# Tuning a helical minibinder against a bacterial DUF4325 protein

The target was a bacterial protein containing a DUF4325 domain, and the sequence used may represent only one domain of it. Its binding site was largely helical, with loops along one side, and mixed hydrophobic patches with charged and polar groups.

Target sequence: MDIQLNKLIGDRCITAEQGQKLLAEIEPRLLAGENVTIDLTGIKTLLSLFLNNAIGPLFKHFDREQLDRLLSYANPSDSQRLTLDLILKNAEAYHRNPATKKAVDDTLARILEEMNI

Starting 92-residue minibinder: SSSSEEEEEEGEELSEEQKKQLKRLKDAIERRFKQLEKIKDPDEKLEQAMIIVDLIEYYFAQGGEDKGLKKMLKRLAKIIREVLKEIKKESQ

This is the structural model for those sequences.
């Protein structure tokens, strides 16, 4: 299955709600063992807040190795590739240091809440 | 006298390799923050600002502790707010 992210979401992938929309599209297919490719052509802005809500919850059902086999990304920019790598590493690290991750996430959430996001 | 190393490194759980990796990560974070100030395109600036936030999160997840990076998070939030205002104006 190939998903054109800019057609599903738009040019800017920023919010948690947008991430939940992508998750709803891919999670059932991944659970069924289907390969999914997310095509990043035309994306101007790809934020970790979006990706944490689109990809992060998949770690409830999959380990990193399984996700790497089933889920792929086409045409990322260099910065988008780094963002993807970081959200995947941080999701794995969550289980090792939950208290540290929670402290950083709480700080970020407060900052973004003050920004009305 | 090198045969008498009874250093208490095992008490704090970070190896010398981990400490070196954290130093490299902090240096990269600081370099990216300086480069962020030069970015004019609001979409690029927003992406790069959030990458710095993600790198700081990874630093703490690896056992790093740093007051300066916590202060940098507050500065990044201000930058992100300003860039989002600019993006919202563009969507008018």
């Amino acid at each position: 299955m190939d998903i054109q992210l800019n057609k599903l979401i738009g040019d800017r992938c920023i919010t948690a709600e947008q991430g939940q929309k992508l998750l709803a599209e891919i999670e059932p297919r991944l659970l069924a063992g289907e390969n999914v490719t997310i095509d990043l052509t035309g994306i101007k802005t790809l934020l970790s807040l979006f990706l944490n809500n689109a990809i992060g919850p998949l770690f409830k059902h999959f380990d990193r190795e399984q996700l790497d086999r089933l889920l792929s990304y086409a045409n990322p920019s260099d910065s988008q590739r780094l963002t993807l790598d970081l959200i995947l590493k941080n999701a794995e690290a969550y289980h090792r240091n939950p208290a540290t991750k929670k402290a950083v996430d709480d700080t970020l959430a407060r900052i973004l809440e003050e920004m009305n996001i | 006298s090198s045969s008498s190393e009874e250093e208490e490194e095992e008490g704090e759980e970070l190896s010398e390799e981990q400490k070196k990796q954290l130093k490299r990560l902090k240096d990269a974070i600081e370099r990216r923050f300086k480069q962020l100030e030069k970015i004019k395109d609001p979409d690029e600036k927003l992406e790069q600002a959030m990458i710095i936030v993600d790198l700081i999160e990874y630093y703490f997840a690896q056992g790093g502790e740093d007051k300066g990076l916590k202060k940098m998070l507050k500065r990044l939030a201000k930058i992100i707010r300003e860039v989002l205002k600019e993006i919202k104006k563009e969507s008018q």

The binder's second helix ran from the target's R12 and T45, past L82 and L86, toward V104. Its third helix lay against the target's I111 and M115. All structures and effects described here were computed by structure prediction, and none was measured in a lab.

Each design edited the running best, initially the starting binder, and was compared with it.

## 1. I51A

I51A was predicted to weaken binding greatly. In the binder's second helix, I51 had packed against the target's S79 and L82. With alanine there, the complex could not be modelled reliably. A lone methyl group probably left too much of this patch uncovered, and the edit was dropped.

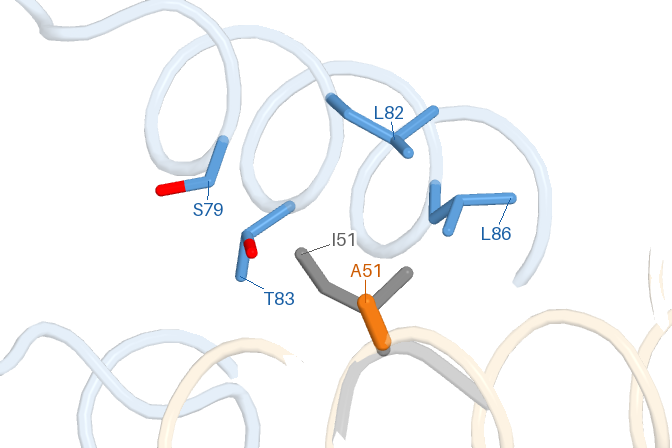
I51A laid onto the earlier pose near target S79, L82, T83 and L86, with the old side chain gray, the new one orange and target residues blue. Only one of the repeated predictions is pictured each time, with dashes for its possible hydrogen bonds; some don't hold up in repeat predictions, and the text doesn't count them.

## 2. Q48D

With Q48D, predicted binding stayed about the same. Glutamine and aspartate at this second-helix position both only grazed the target's S79, suggesting a peripheral role. A salt bridge between binder E90 and target R12 disappeared at no evident cost. The starting binder remained the running best.

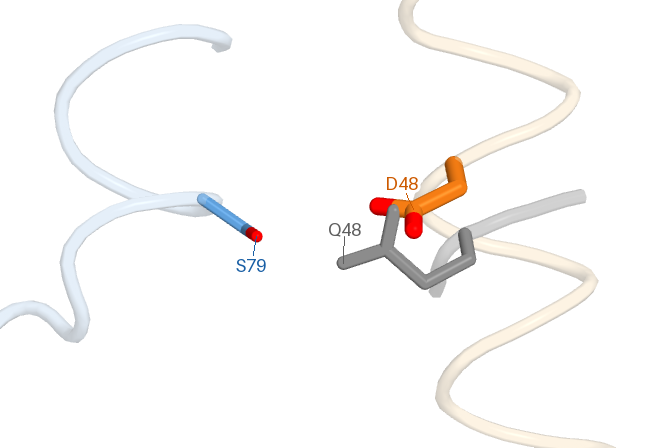
Q48D beside target S79.

## 3. I80M

The I80M design was predicted to bind more tightly. On the binder's third helix, I80 had made no consistent contact, whereas methionine packed against the target's M115. Binder M50 also gained contact with target S48. The longer, flexible side chain probably reached hydrophobic surface that isoleucine could not. This design became the running best.

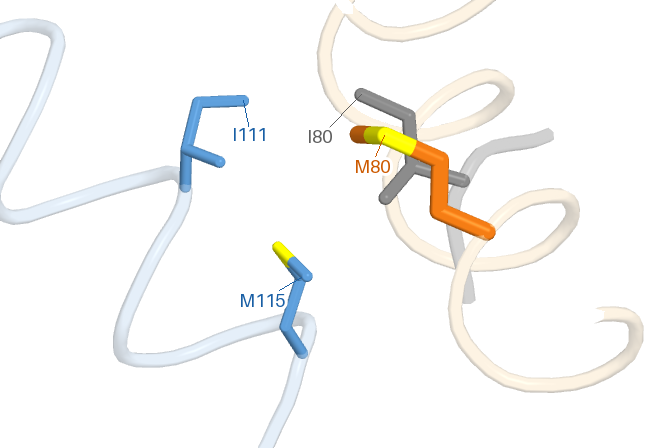
I80M near target I111 and M115.

## 4. R32D and D43S

Together, R32D and D43S were predicted to weaken binding sharply. Binder R32, in the first helix, had only brushed target L82. Binder D43, in the second, had formed a salt bridge with the target's R12, packed against K44 and hydrogen-bonded to T45.

No dependable pose emerged for the variant. Losing the aspartate's charge was a plausible cause, but the two edits could not be separated, and both were discarded.

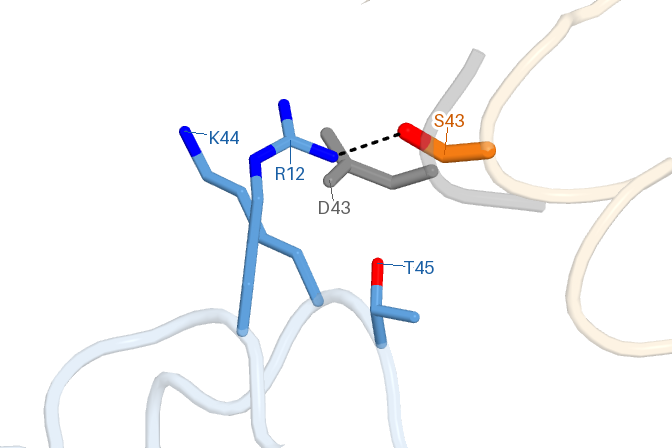
D43S with target R12, K44 and T45.

## 5. I51F

The binder carrying I51F was predicted to bind more weakly and was set aside. Phenylalanine kept contact with the target's L82 and reached T83 and L86, but left S79. Binder Y58 also picked up target L86. Taken with I51A, this suggested that the position needed a medium-sized hydrophobic shape, and that touching more residues did not ensure a better fit.

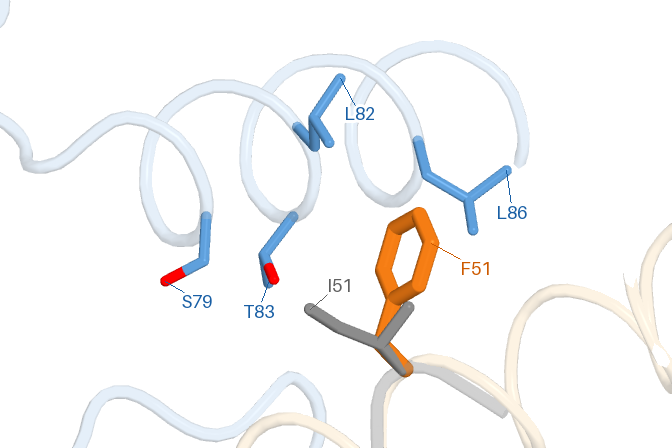
I51F among target S79, L82, T83 and L86.

## 6. E47Y and R81M

Combining E47Y with R81M gave much weaker predicted binding. Binder E47, in the second helix, had packed against the target's T45 and hydrogen-bonded to S79, Q80 and the backbone of L46. Binder R81, in the third, had formed a salt bridge with target E114.

The variant could not be placed with confidence. A bulky ring may have disrupted the polar network, while methionine could not form the salt bridge. Their separate effects were unknown, and neither edit was kept.

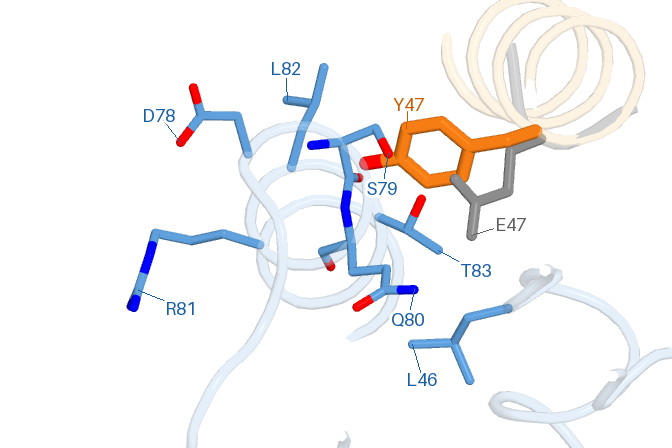
E47Y laid onto the earlier pose near target L46, S79, Q80 and T83.

## 7. D54E and R81Y

The design with D54E and R81Y was predicted to bind more weakly. Midway along the binder's second helix, D54 had hydrogen-bonded to the target's S48 and packed against L86. Glutamate kept both contacts and added the target's I87 and N90, but brought its negative charge close to D105.

Binder Y81 traded the salt bridge with target E114 for packing on I111 and M115, and binder L46 lost target I14. Repulsion or the lost interactions may have outweighed the gains. The pair was dropped without either edit being isolated.

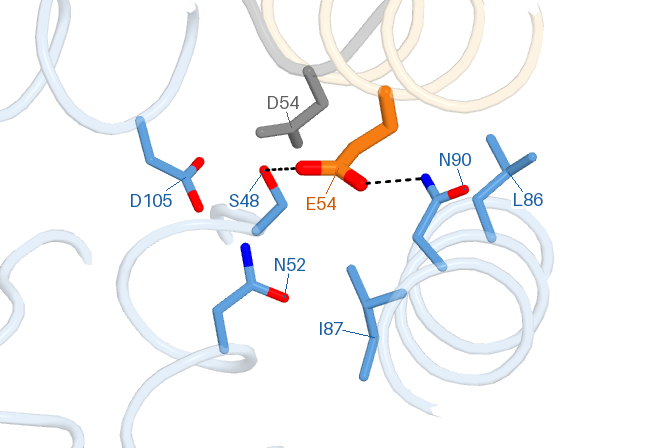
D54E with target S48, L86, I87, N90 and D105.

## 8. E57K and F60W

E57K and F60W together were predicted to strengthen binding. Late in the binder's second helix, E57 had made only glancing contact with the target's N90, V104 and L108. Lysine packed against all three and Y94, formed a salt bridge with D105, and made a backbone hydrogen bond with Y94. Its hydrocarbon stem and positive tip seemed suited to a hydrophobic patch bordered by an acid.

Binder F60 had lacked a stable contact, while the larger tryptophan reached target V104. Binder A61 also gained packing and a backbone hydrogen bond with target Y94. The credit belonged to the pair, which joined I80M in the new running best.

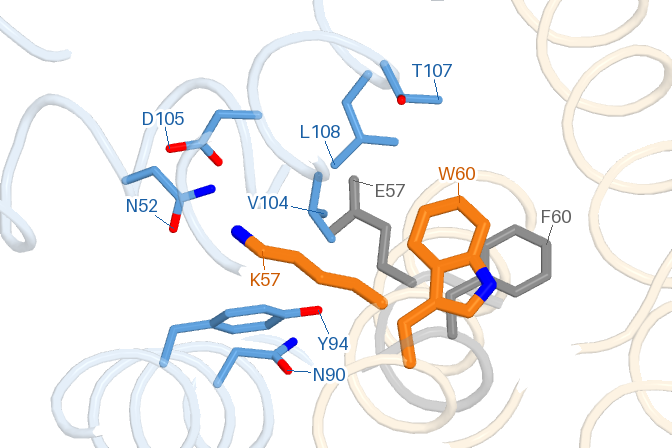
E57K and F60W with target N90, Y94, V104, D105 and L108.

## 9. K70I

K70I left predicted binding essentially unchanged. The lysine, in the binder's third helix, had no lasting contact, and isoleucine merely skimmed the target's T107. The new hydrophobic group probably sat too far out to bury much surface, and it was not retained.

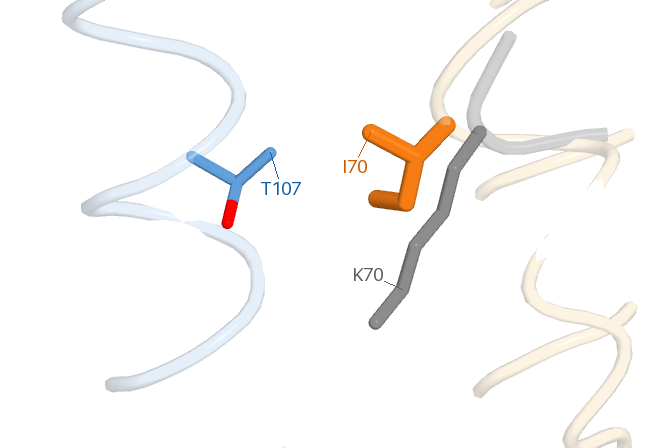
K70I near target T107.

## 10. S3L and E47Q

With S3L and E47Q, the binder was predicted to bind about as tightly as the running best. Position 3, in a binder loop, did not engage the target with either side chain. Binder Q47 kept the hydrogen bond to the target's L46 backbone but exchanged those to S79 and Q80 for one to T83.

Binder E44 took up a hydrogen bond to target S79, while binder K57 lost its packing on target N90. The rearrangements apparently balanced, and neither edit was carried forward.

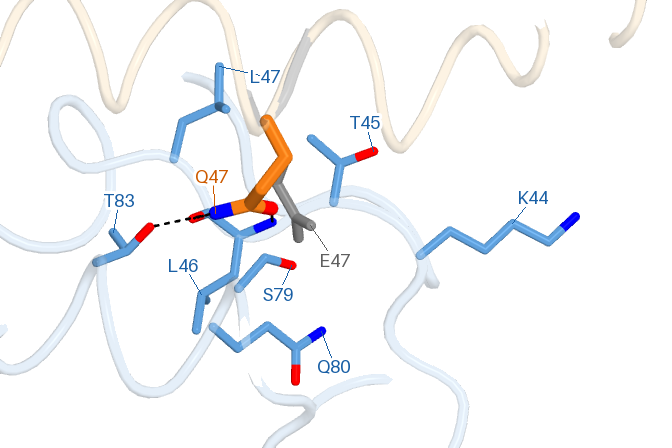
E47Q with target L46, S79, Q80 and T83.

## 11. E47Q and R81K

Pairing E47Q with R81K made no clear difference to predicted binding. Binder Q47 again hydrogen-bonded to the target's T83 and L46 backbone, and binder E44 to target S79. In the running best, binder R81 now packed against target M115. Lysine, also long and positive, did the same, so the running best stood.

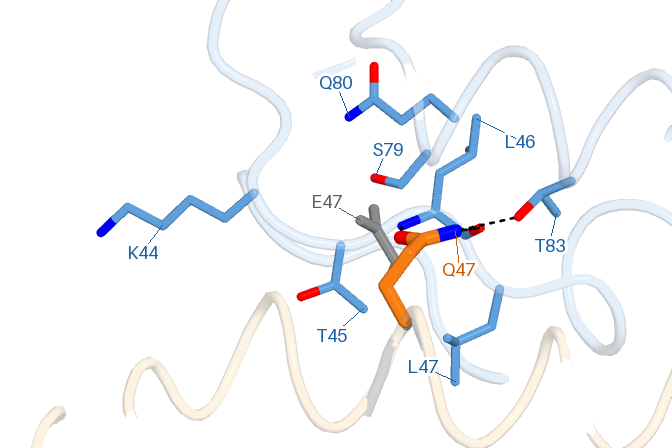
E47Q near target T45, L46, S79 and T83.

## 12. A77V

Predicted binding held level with A77V. On the binder's third helix, alanine had packed against the target's I111, and valine added L108. There was evidently room for a slightly larger side chain, but the contacts did not explain why it brought no gain. Alanine stayed.

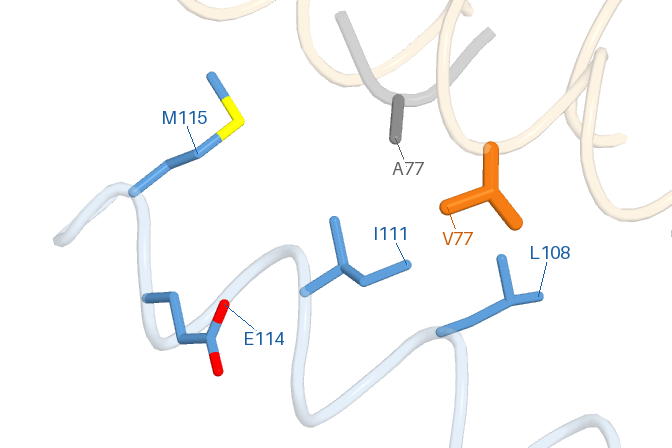
A77V beside target L108 and I111.

## 13. D43K

The D43K design was predicted to bind far more weakly. Lysine replaced the salt bridge to the target's R12 with two nearby positive charges, and lost the contacts with K44 and T45. Binder L46 also left target I14 and T45, and binder E47 left T45.

This rejected edit suggested that the aspartate anchored its end of the helix, consistent with the D43S result in design 4.

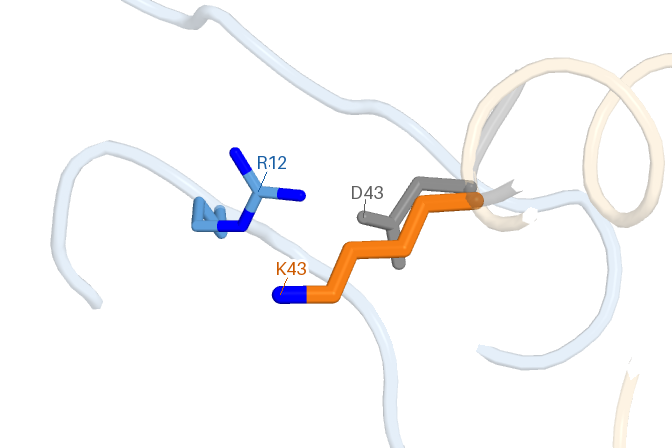
D43K near target R12, with the old binder laid onto the new pose.

## 14. E47Q and A61N

E47Q combined with A61N was predicted to weaken binding. Binder Q47 made the same contacts as in designs 10 and 11. Farther along the helix, binder N61 hydrogen-bonded to the target's N90 and packed against A93, but lost alanine's packing and backbone hydrogen bond with Y94. Binder K57 lost Y94 too.

Since Q47 had been tolerated in other pairs, A61N was the likelier cause. Neither edit was adopted.

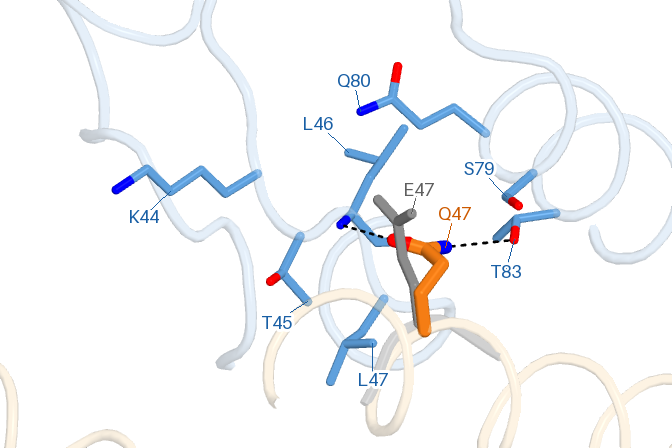
E47Q among target T45, L46, Q80 and T83.

## 15. E47Q

On its own, E47Q was predicted to leave binding about the same and was not kept. Glutamine again gave up the target's T45, S79 and Q80, retained the L46 backbone hydrogen bond and gained T83. Negative charge therefore seemed dispensable here, which pointed to A61N as the source of the loss in design 14.

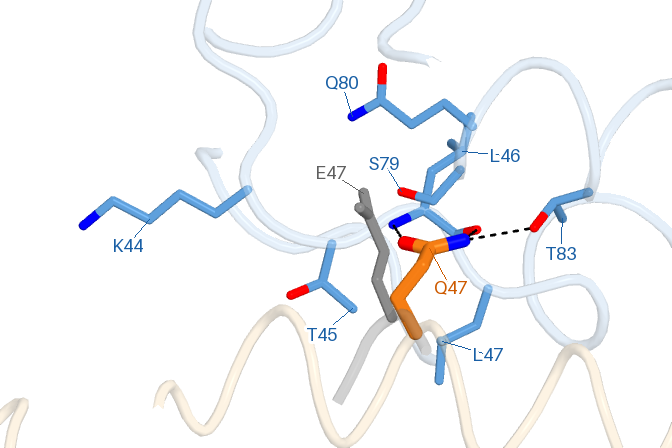
E47Q with target T45, L46, S79, Q80 and T83.

## 16. E47I

Weaker binding was predicted for E47I, and glutamate stayed. Isoleucine packed against the target's T45 but could not replace the hydrogen bonds to L46, S79 and Q80. Binder L46 also lost target T45, and binder I51 lost target S79. Alongside the glutamine and tyrosine variants, this suggested a need for a slender, flexible side chain able to form hydrogen bonds.

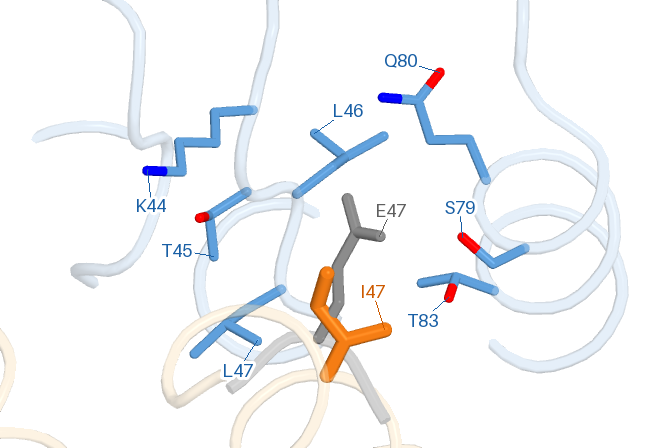
E47I near target T45, L46, S79 and Q80.

## 17. A61D

The A61D design was predicted to bind more weakly and was discarded. Aspartate made only faint contact with the target's N90 and V104. Both binder positions 57 and 61 lost target Y94, and binder D54 lost its backbone hydrogen bond with target N90. As with asparagine, a larger polar group probably disturbed the close approach that alanine allowed.

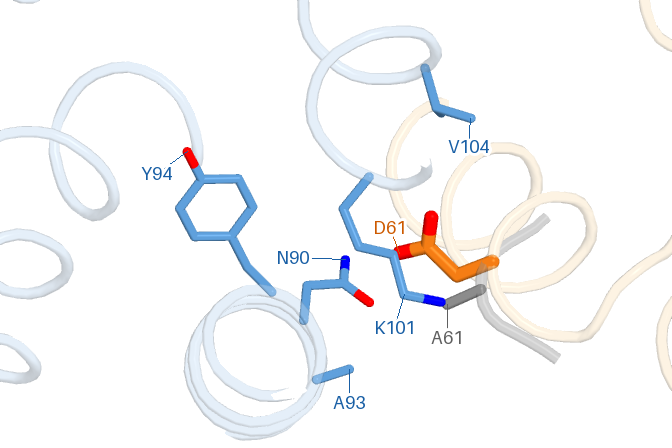
A61D with target N90, Y94 and V104.

## The best design

Design 8, carrying I80M, E57K and F60W, was the best overall. It had a confidently modelled interface and was predicted to bind far more tightly than the starting binder.

Final sequence: SSSSEEEEEEGEELSEEQKKQLKRLKDAIERRFKQLEKIKDPDEKLEQAMIIVDLIKYYWAQGGEDKGLKKMLKRLAKIMREVLKEIKKESQ

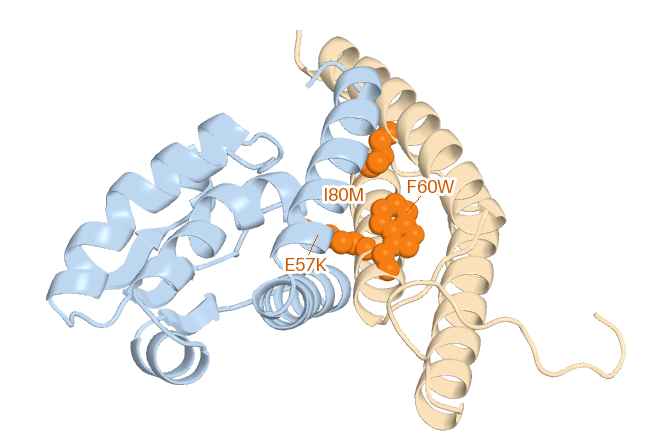
The final complex, with the target pale blue, the binder pale orange and the side chains that differ from the start as orange spheres.

## What this target wants from a binder

The binder's second helix carried most of the interface. The predictions favored aspartate at binder position 43 facing target R12, glutamate or glutamine at 47 beside the target's L46 backbone, and isoleucine at 51 against target L82. Binder D54 linked the target's S48, L86 and N90, though it was never edited alone.

Farther along, they favored binder K57 and W60 as a pair against the target's V104 and D105, with a small alanine at 61 beside target Y94. On the third helix, they favored methionine at 80 reaching target M115, while arginine and lysine appeared interchangeable at 81.

The predictions argued against a positive charge at binder position 43, a hydrophobic residue at 47, a tiny or aromatic one at 51, and asparagine or aspartate at 61.